Side-chain changes in a nanobody against an Acidiplasma homing endonuclease

The starting design was a 117-residue nanobody modelled against a LAGLIDADG domain-containing homing endonuclease protein from Acidiplasma, possibly just one domain of it. All structures and effects here were computed, not measured by experiment.

Target sequence: MKGSIYRKRYILAYSENGDELDKYLFYSMGIKRKYRYKNYRIYLANQFNRNNVIKKIEYHGGRVEYVSGTLKKCKKILGSEIIKTLN

Starting nanobody: QVQLQESGGGLVQAGGSLRLSCKASGIIFSLYNMTWYRQAPGKERELVALINYNGKSMTVDSVKGRFTISRDNVQNTVYLEMNNLKPEDTAVYYCNAEVYNSVTQYWGQGTQVTVSS

Computed backbone of the complex, before any changes:
Amino acid sequence: MKGSIYRKRYILAYSENGDELDKYLFYSMGIKRKYRYKNYRIYLANQFNRNNVIKKIEYHGGRVEYVSGTLKKCKKILGSEIIKTLN
Amino acid sequence: QVQLQESGGGLVQAGGSLRLSCKASGIIFSLYNMTWYRQAPGKERELVALINYNGKSMTVDSVKGRFTISRDNVQNTVYLEMNNLKPEDTAVYYCNAEVYNSVTQYWGQGTQVTVSS
């Protein structure tokens, strides 16, 4: 096997219809949700389909907040957003 | 030229059933995800059900257990079987064809479903 040709892209999104968005992305594109907190979701894409996933999230009423190569960084950004909403 | 033609809508009493069809032409049907959306007057269009090119399907929670999506790749047709209909299901139902892992999509003209109490 040559080295991995896929690079991970974690997409932090907000959606008021997150459970339906989860299903839509999974069945339409094979995209799995890796994390959920209230109306926030983190989805795992790759460098080839990232932009299409972003467009589909936005088409279904979601908002993309951040994209990173690591889940940890998306969770850190989400933590900052939660702190802002508490203050 | 891509065409999606919905049919099977109509007026039905609550508790009744309808079967919607959407016949596609101008695409290689077996390569497409097929989706039903609906839109009630004054409301945003909403997802109802999707069946992907591999035949795996989902329905939204509000219709789970009542609606079933299926496809016939020989007849180039997707179906929505709607049972135990409620007045809240009243809407124009739209067929959508979408290439897997892409943003290219096509829409039908819609078929009206009206559920009276």
């Amino acid at each position: 096997m040559k080295g991995s040709i896929y690079r991970k892209r974690y997409i932090l999104a907000y959606s008021e219809n997150g459970d339906e968005l989860d299903k839509y992305l999974f069945y339409s594109m094979g995209i799995k949700r890796k994390y959920r907190y209230k109306n926030y979701r983190i989805y795992l894409a790759n460098q080839f389909n990232r932009n299409n996933v972003i467009k589909k999230i936005e088409y279904h009423g979601g908002r993309v907040e951040y994209v990173s190569g690591t889940l940890k960084k998306c969770k850190k950004i989400l933590g900052s957003e939660i702190i802002k909403t508490l203050n | 030229q891509v065409q999606l033609q919905e049919s099977g809508g109509g007026l039905v009493q609550a508790g009744g059933s309808l079967r919607l069809s959407c016949k596609a032409s101008g695409i290689i049907f077996s390569l497409y995800n097929m989706t039903w959306y609906r839109q009630a007057p004054g409301k945003e269009r909403e997802l109802v059900a999707l069946i992907n090119y591999n035949g795996k399907s989902m329905t939204v929670d509000s219709v789970k257990g009542r609606f079933t999506i299926s496809r016939d790749n020989v007849q180039n047709t997707v179906y929505l079987e709607m049972n135990n209909l409620k007045p809240e299901d009243t809407a124009v139902y739209y067929c959508n064809a979408e290439v897997y892992n892409s943003v290219t999509q096509y829409w039908g003209q819609g078929t009206q479903v009206t559920v009276s109490s």

Numbering is sequential along each chain, not by antibody convention. The binder sat on a mostly helical surface. Its CDR2 covered target Lys23, Tyr24, Tyr27 and Ser28, while CDR3 reached from the target's Met29–Gly30 loop to its Asn52, Lys55 and Lys56. Framework residues touched target Tyr59 and His60. Binder Asp61 and Glu98 formed salt bridges with target Lys23 and Lys56, respectively. Each step changed the incumbent, the best binder so far, and was compared with it.

1. Lys56Gly + Met58Tyr + Tyr100Trp. In CDR2, Lys56 had rested on target Tyr27, and Met58 on target Lys23 and Tyr27. In CDR3, Tyr100 had covered target Ser28 and Met29 and hydrogen-bonded to the Gly30 backbone. Under these substitutions, predicted binding was better, and all were kept. Tyr58 additionally reached target Tyr24, Trp100 lay across target Ser28 through Gly30, and Gly56 only grazed target Tyr27. Broader aromatic packing probably outweighed lost hydrogen bonds, including binder Arg45's to target Tyr59, though no substitution earned credit alone.

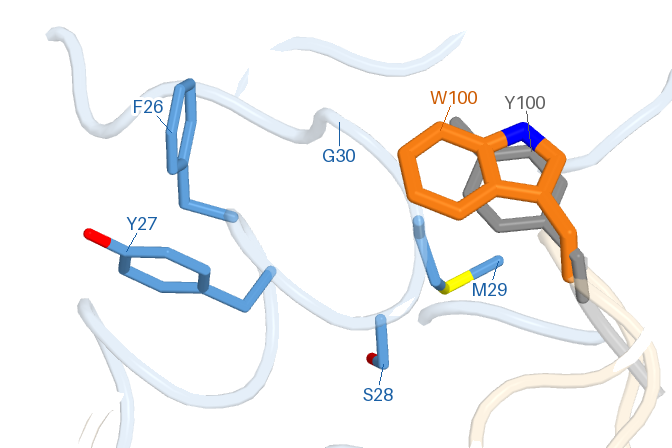
Tyr100Trp beside target Phe26 through Gly30, with the old side chain gray, the new one orange and target residues blue. Throughout, dashed lines are the polar contacts of just the one model drawn; a bond that most other predictions lack is treated as absent in the text.

2. Ser57Trp + Asn101Gly + Ser102Thr. Ser57 had skimmed target Tyr27. Asn101 had touched target Met29, hydrogen-bonded to target Asn49 and paired backbones with target Ser28, while Ser102's backbone bonded to target Lys56. With these installed, the model predicted a superior binder, which became the incumbent. Gly101 lost the side-chain contacts, kept the Ser28 pairing and gained a backbone bond to target Asn52. The contacts at 57 and 102 were unchanged. Glycine may have let CDR3 settle more closely, but its effect was not isolated.

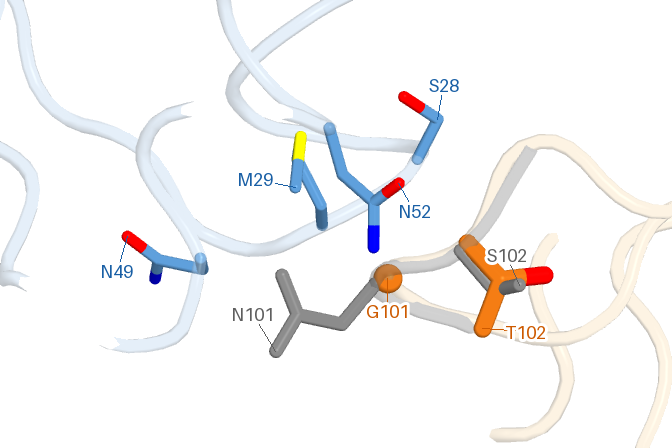
Asn101Gly and Ser102Thr with target Ser28, Met29, Asn49 and Asn52.

3. Asn33Thr + Gly56Phe + Tyr58Asp. Asn33 in CDR1 had hydrogen-bonded to the target's Ser28 backbone, Gly56 had grazed target Tyr27, and Tyr58 had covered target Lys23, Tyr24 and Tyr27. The model reported greatly impaired binding and found no reliable pose. Losing the ring at 58 or shortening the polar side chain at 33 could have contributed.

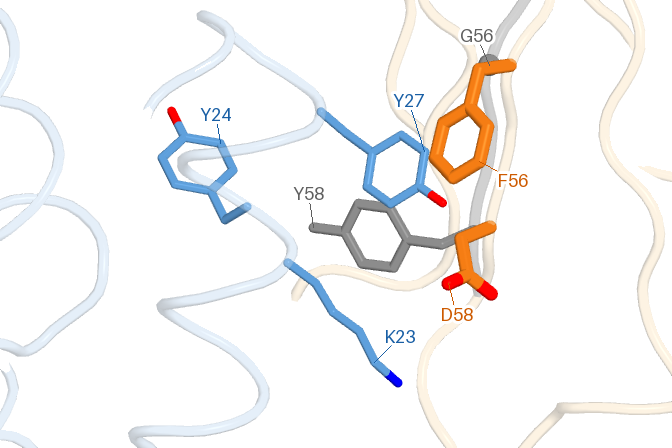
Tyr58Asp and Gly56Phe laid onto the earlier pose, near target Lys23, Tyr24 and Tyr27.

4. Trp100Gln + Gly101Ala + Val103Thr. Trp100 had covered target Ser28 through Gly30, Gly101 had bonded to target Ser28 and Asn52, and Val103 had leaned on target Lys55. As I read the prediction, this was a large loss for binding. Gln100 packed only against target Met29, and Ala101 lost the Ser28 pairing. New contacts, from Gln100's backbone to target Asn52 and from Thr103 to target Tyr59, apparently could not compensate.

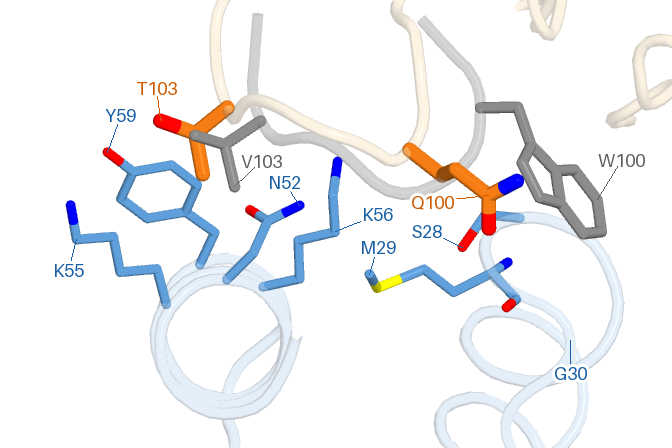
Trp100Gln and Val103Thr with target Ser28 through Gly30, Asn52, Lys55 and Tyr59.

5. Gly101Pro. The glycine's backbone had bonded to target Ser28 and Asn52. Under this substitution, predicted binding was far worse. The Ser28 pairing vanished, as did Thr102's bond to target Lys56, and Trp100 left target Ser28 and Gly30 for Asn49. Proline is rigid and lacks a backbone NH, but the alanine variant had also lost the pairing, suggesting that this loop benefited from glycine's small size and flexibility.

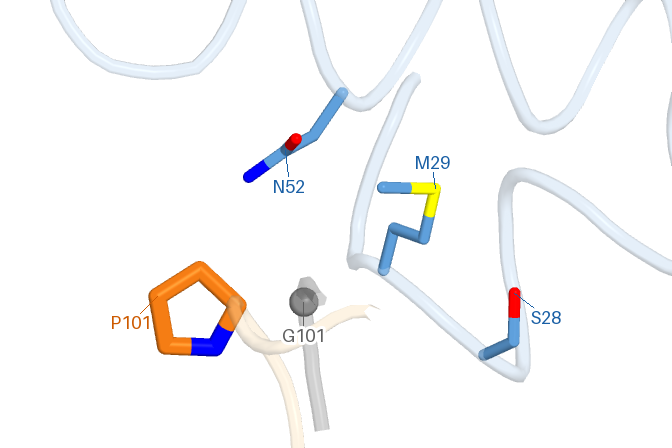
Gly101Pro with target Ser28, Met29 and Asn52.

6. Leu50Phe + Thr102Asp + Gln105Leu. Leu50 in CDR2 had nestled against target Tyr24 and Tyr27, Thr102's backbone had bonded to target Lys56, and Gln105 had brushed target Tyr59. With these installed, the binder was predicted to be greatly inferior, and its placement was uncertain. Phenylalanine may have crowded the tyrosines, although the CDR3 changes could also have been responsible.

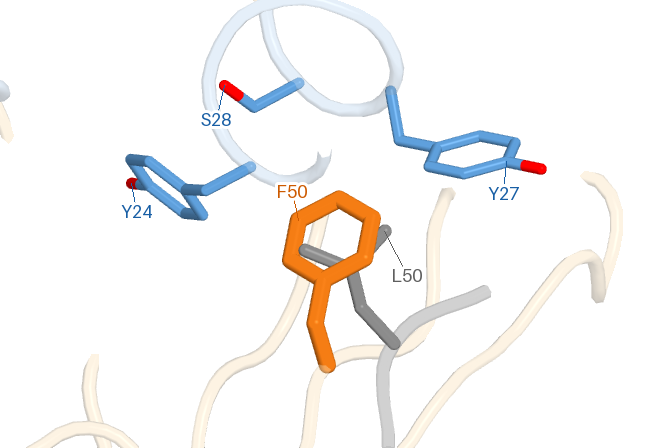
Leu50Phe with target Tyr24, Tyr27 and Ser28.

7. Tyr58Asp. The ring had lain against target Lys23, Tyr24 and Tyr27. The model indicated severely impaired binding, with no trustworthy pose. A short carboxylate probably could not replace that broad packing, even near a lysine. This substitution alone was enough to account for step 3.

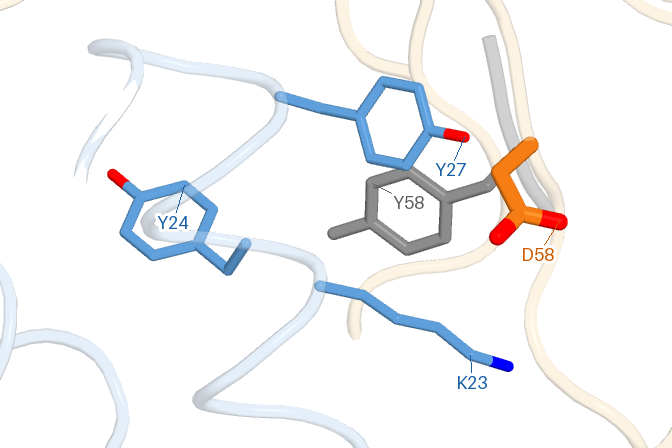
Tyr58Asp laid onto the earlier pose, near target Lys23, Tyr24 and Tyr27.

8. Leu50Ala + Asn52Asp + Thr59Val. Leu50 had contacted target Tyr24 and Tyr27, binder Asn52 had hydrogen-bonded to the target's Tyr27 backbone, and Thr59 had skimmed target Lys23. To my eye, the prediction showed a heavy loss, leaving no dependable pose. Alanine offers less hydrophobic surface, and aspartate lacks asparagine's side-chain hydrogen-bond donor, so either might have mattered.

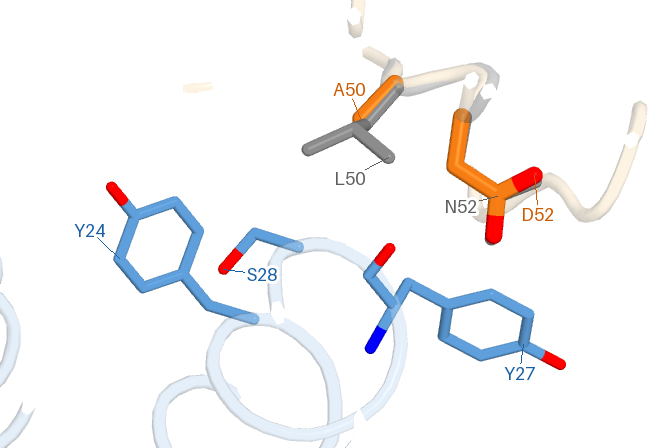
Leu50Ala and Asn52Asp laid onto the earlier pose, near target Tyr24, Tyr27 and Ser28.

9. Tyr53Ile. This CDR2 tyrosine had made no lasting contact with the target. Under the substitution, computed binding was better, and the variant became the incumbent. Isoleucine made no lasting contact either, so the contacts did not explain the gain.

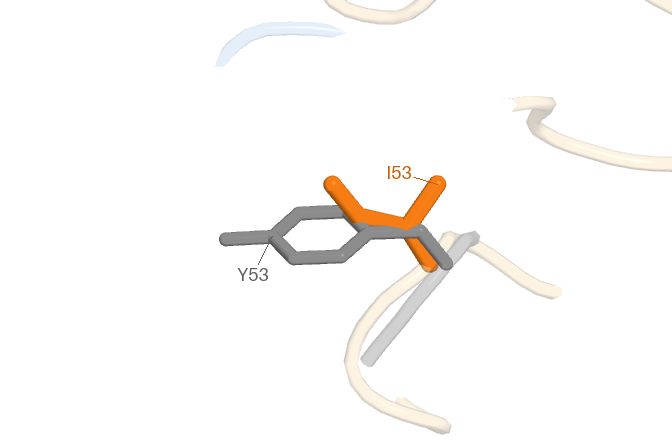
Tyr53Ile, with no target residue close enough to be drawn.

10. Leu50Gly. The leucine had pressed against target Tyr24 and Tyr27. With glycine installed, the model predicted a much inferior binder. Position 50 lost steady contact, and Tyr58 came away from target Tyr24. Binder Tyr37, Asn52 and Thr59 gained contacts with target His60, Tyr27 and Lys23, respectively, but these apparently could not replace the hydrophobic packing.

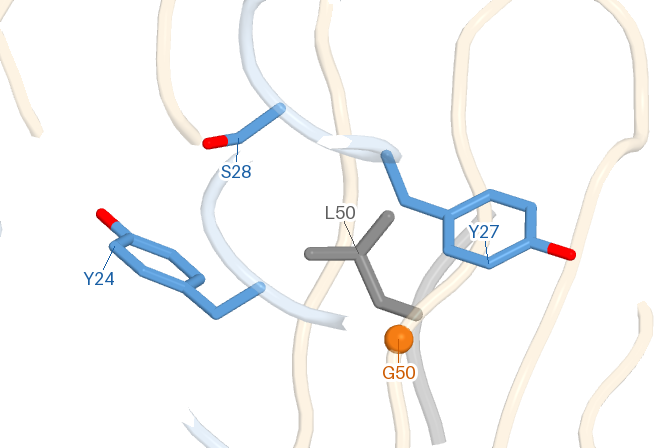
Leu50Gly with target Tyr24, Tyr27 and Ser28.

11. Leu50Tyr. The same leucine, lying against target Tyr24 and Tyr27, was exchanged for an aromatic residue. The model reported sharply impaired binding and could not place the binder reliably. Together with the glycine result, this suggested a space that needed filling but could not take a large ring.

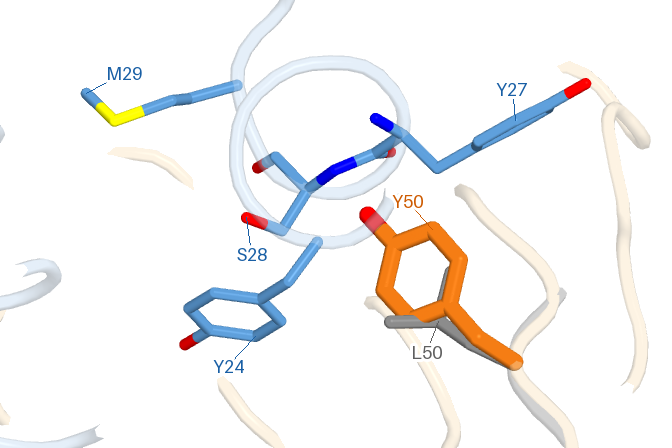
Leu50Tyr laid onto the earlier pose, near target Tyr24, Tyr27, Ser28 and Met29.

12. Asn33Lys + Leu50Phe + Gly56Ala. Asn33 had bonded to the target's Ser28 backbone, Leu50 had contacted target Tyr24 and Tyr27, and Gly56 had grazed the latter. I read the prediction as a major loss, with the pose unresolved. A ring at 50 was again a suspect, as was the long, charged lysine at 33.

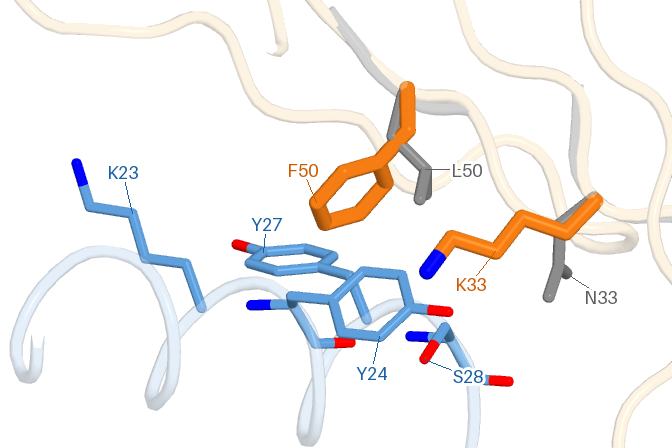
Leu50Phe and Asn33Lys laid onto the earlier pose, near target Lys23, Tyr24, Tyr27 and Ser28.

13. Tyr58Asp + Gly101Tyr + Gln105Tyr. Tyr58 had covered target Lys23, Tyr24 and Tyr27, and Gly101 had bonded to target Ser28 and Asn52. In this incumbent, Gln105 had packed against and hydrogen-bonded to target Tyr59. Under these substitutions, predicted binding was far worse, with no credible pose. Asp58 had already been damaging alone, so little could be learned about the new tyrosines.

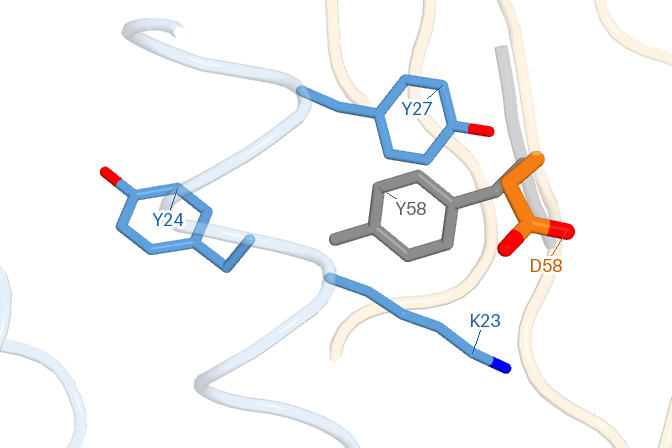
Tyr58Asp laid onto the earlier pose, near target Lys23, Tyr24 and Tyr27.

14. Leu50Val + Gly56Leu + Gly101Ser. Leu50 had met target Tyr24 and Tyr27, Gly56 had skimmed the latter, and Gly101 had bonded to target Ser28 and Asn52. With these installed, the binder was expected to be far inferior, and no firm pose emerged. Valine may have underfilled its space, or serine may have disturbed the CDR3 backbone.

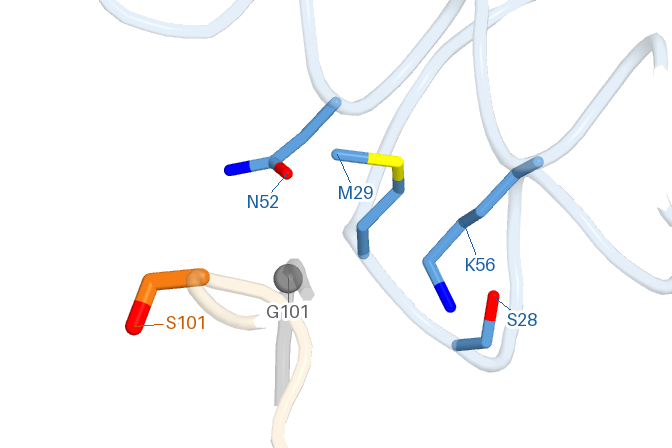
Gly101Ser laid onto the earlier pose, near target Ser28, Met29, Asn52 and Lys56.

15. Tyr58Phe + Glu98Arg + Gly101Val. Tyr58 had covered target Lys23, Tyr24 and Tyr27, and Gly101 had bonded to target Ser28 and Asn52. Glu98 in CDR3 had hydrogen-bonded to target Tyr24 and formed a salt bridge with target Lys56. The model showed greatly impaired binding and no convincing pose. Arginine would be expected to repel that lysine, and valine could have crowded the loop.

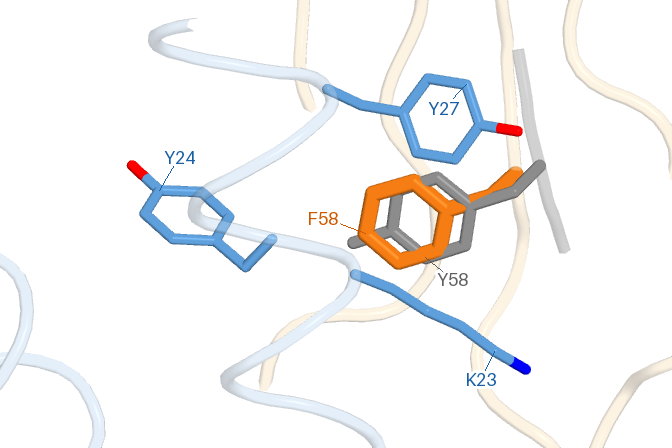
Tyr58Phe with target Lys23, Tyr24 and Tyr27.

16. Glu98Val. The glutamate had engaged target Tyr24 and Lys56. In my reading of the prediction, this was a large loss, and the binder's position became uncertain. Valine can form neither the side-chain hydrogen bond nor the salt bridge, so the carboxylate was probably an anchor.

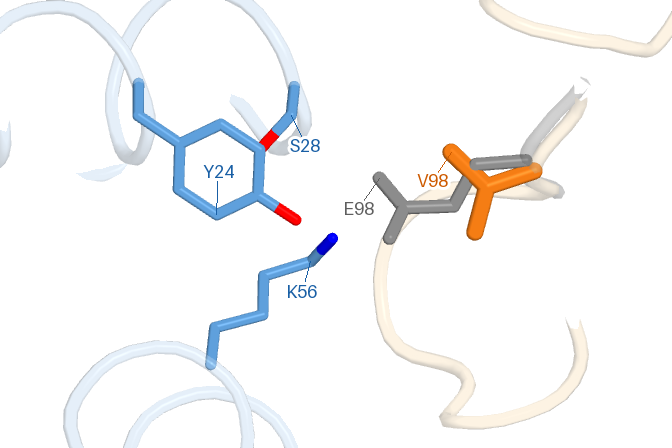
Glu98Val laid onto the earlier pose, near target Tyr24, Ser28 and Lys56.

17. Tyr58Phe + Trp100Phe + Thr102Ser. Tyr58 had covered target Lys23, Tyr24 and Tyr27, Trp100 had spanned target Ser28 through Gly30, and Thr102's backbone had bonded to target Lys56. Under these substitutions, predicted binding was worse. Phe58 and Ser102 preserved their contacts, but Phe100 missed target Gly30. Gly101 lost its bond to target Asn52, which Val103 now touched. The smaller ring at 100 was a plausible but unproven cause.

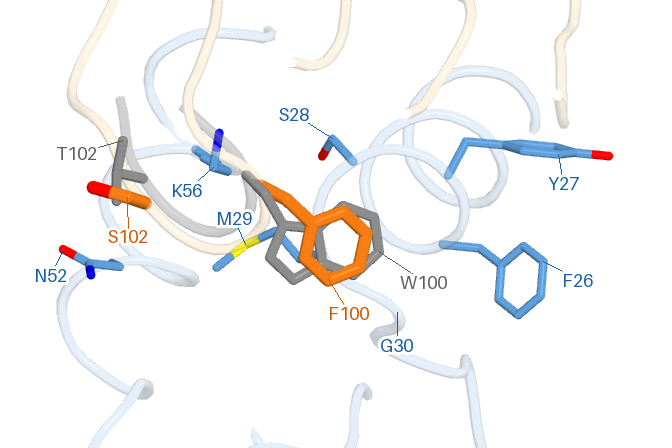
Trp100Phe and Thr102Ser with target Phe26 through Gly30, Asn52 and Lys56.

18. Tyr58Met + Trp100Phe + Thr102Ser. The same residues were replaced, with methionine now taking over from the ring that had covered target Lys23, Tyr24 and Tyr27. With these installed, the model predicted a much inferior binder. Met58 missed target Tyr24 and Phe100 again missed target Gly30, although binder Tyr37, Leu47 and Leu50 gained contacts. Only position 58 differed from step 17, so the steeper decline suggested that an aromatic ring mattered there.

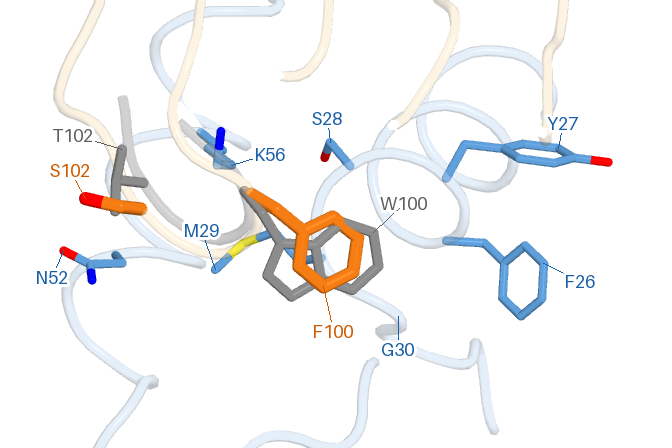
Trp100Phe and Thr102Ser beside target Phe26 through Gly30, Asn52 and Lys56.

The best design came from step 9 and carried Tyr53Ile + Lys56Gly + Ser57Trp + Met58Tyr + Tyr100Trp + Asn101Gly + Ser102Thr. It was predicted to bind far better than the start, with moderate confidence in the modelled interface.

Final nanobody: QVQLQESGGGLVQAGGSLRLSCKASGIIFSLYNMTWYRQAPGKERELVALININGGWYTVDSVKGRFTISRDNVQNTVYLEMNNLKPEDTAVYYCNAEVWGTVTQYWGQGTQVTVSS

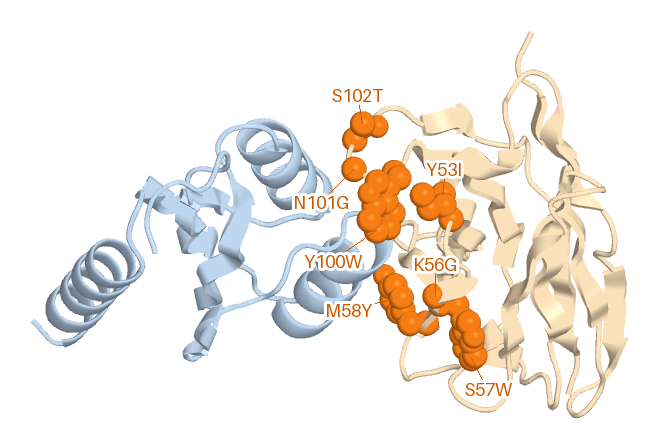
The whole final complex, with the target pale blue, the binder pale orange and side chains that differ from the start as orange spheres.

Against this target, the predictions favored a medium-sized aliphatic leucine at binder position 50 and an aromatic ring at 58, both packing on target Tyr24 and Tyr27. They favored glutamate at 98 for target Tyr24 and Lys56, tryptophan at 100 over the Met29–Gly30 loop, and glycine at 101 for backbone bonding to target Ser28 and Asn52. Binder Asn33, Asn52, Asp61, Thr102 and Gln105 supplied supporting polar contacts and Val103 added packing, though none was tested alone. Isoleucine at 53 was preferred for unexplained reasons. The predictions argued against shrinking or enlarging Leu50, removing the ring at 58, losing the acid at 98 and putting proline at 101. Less conclusively, they also disfavored smaller residues at 100 and other replacements for Gly101.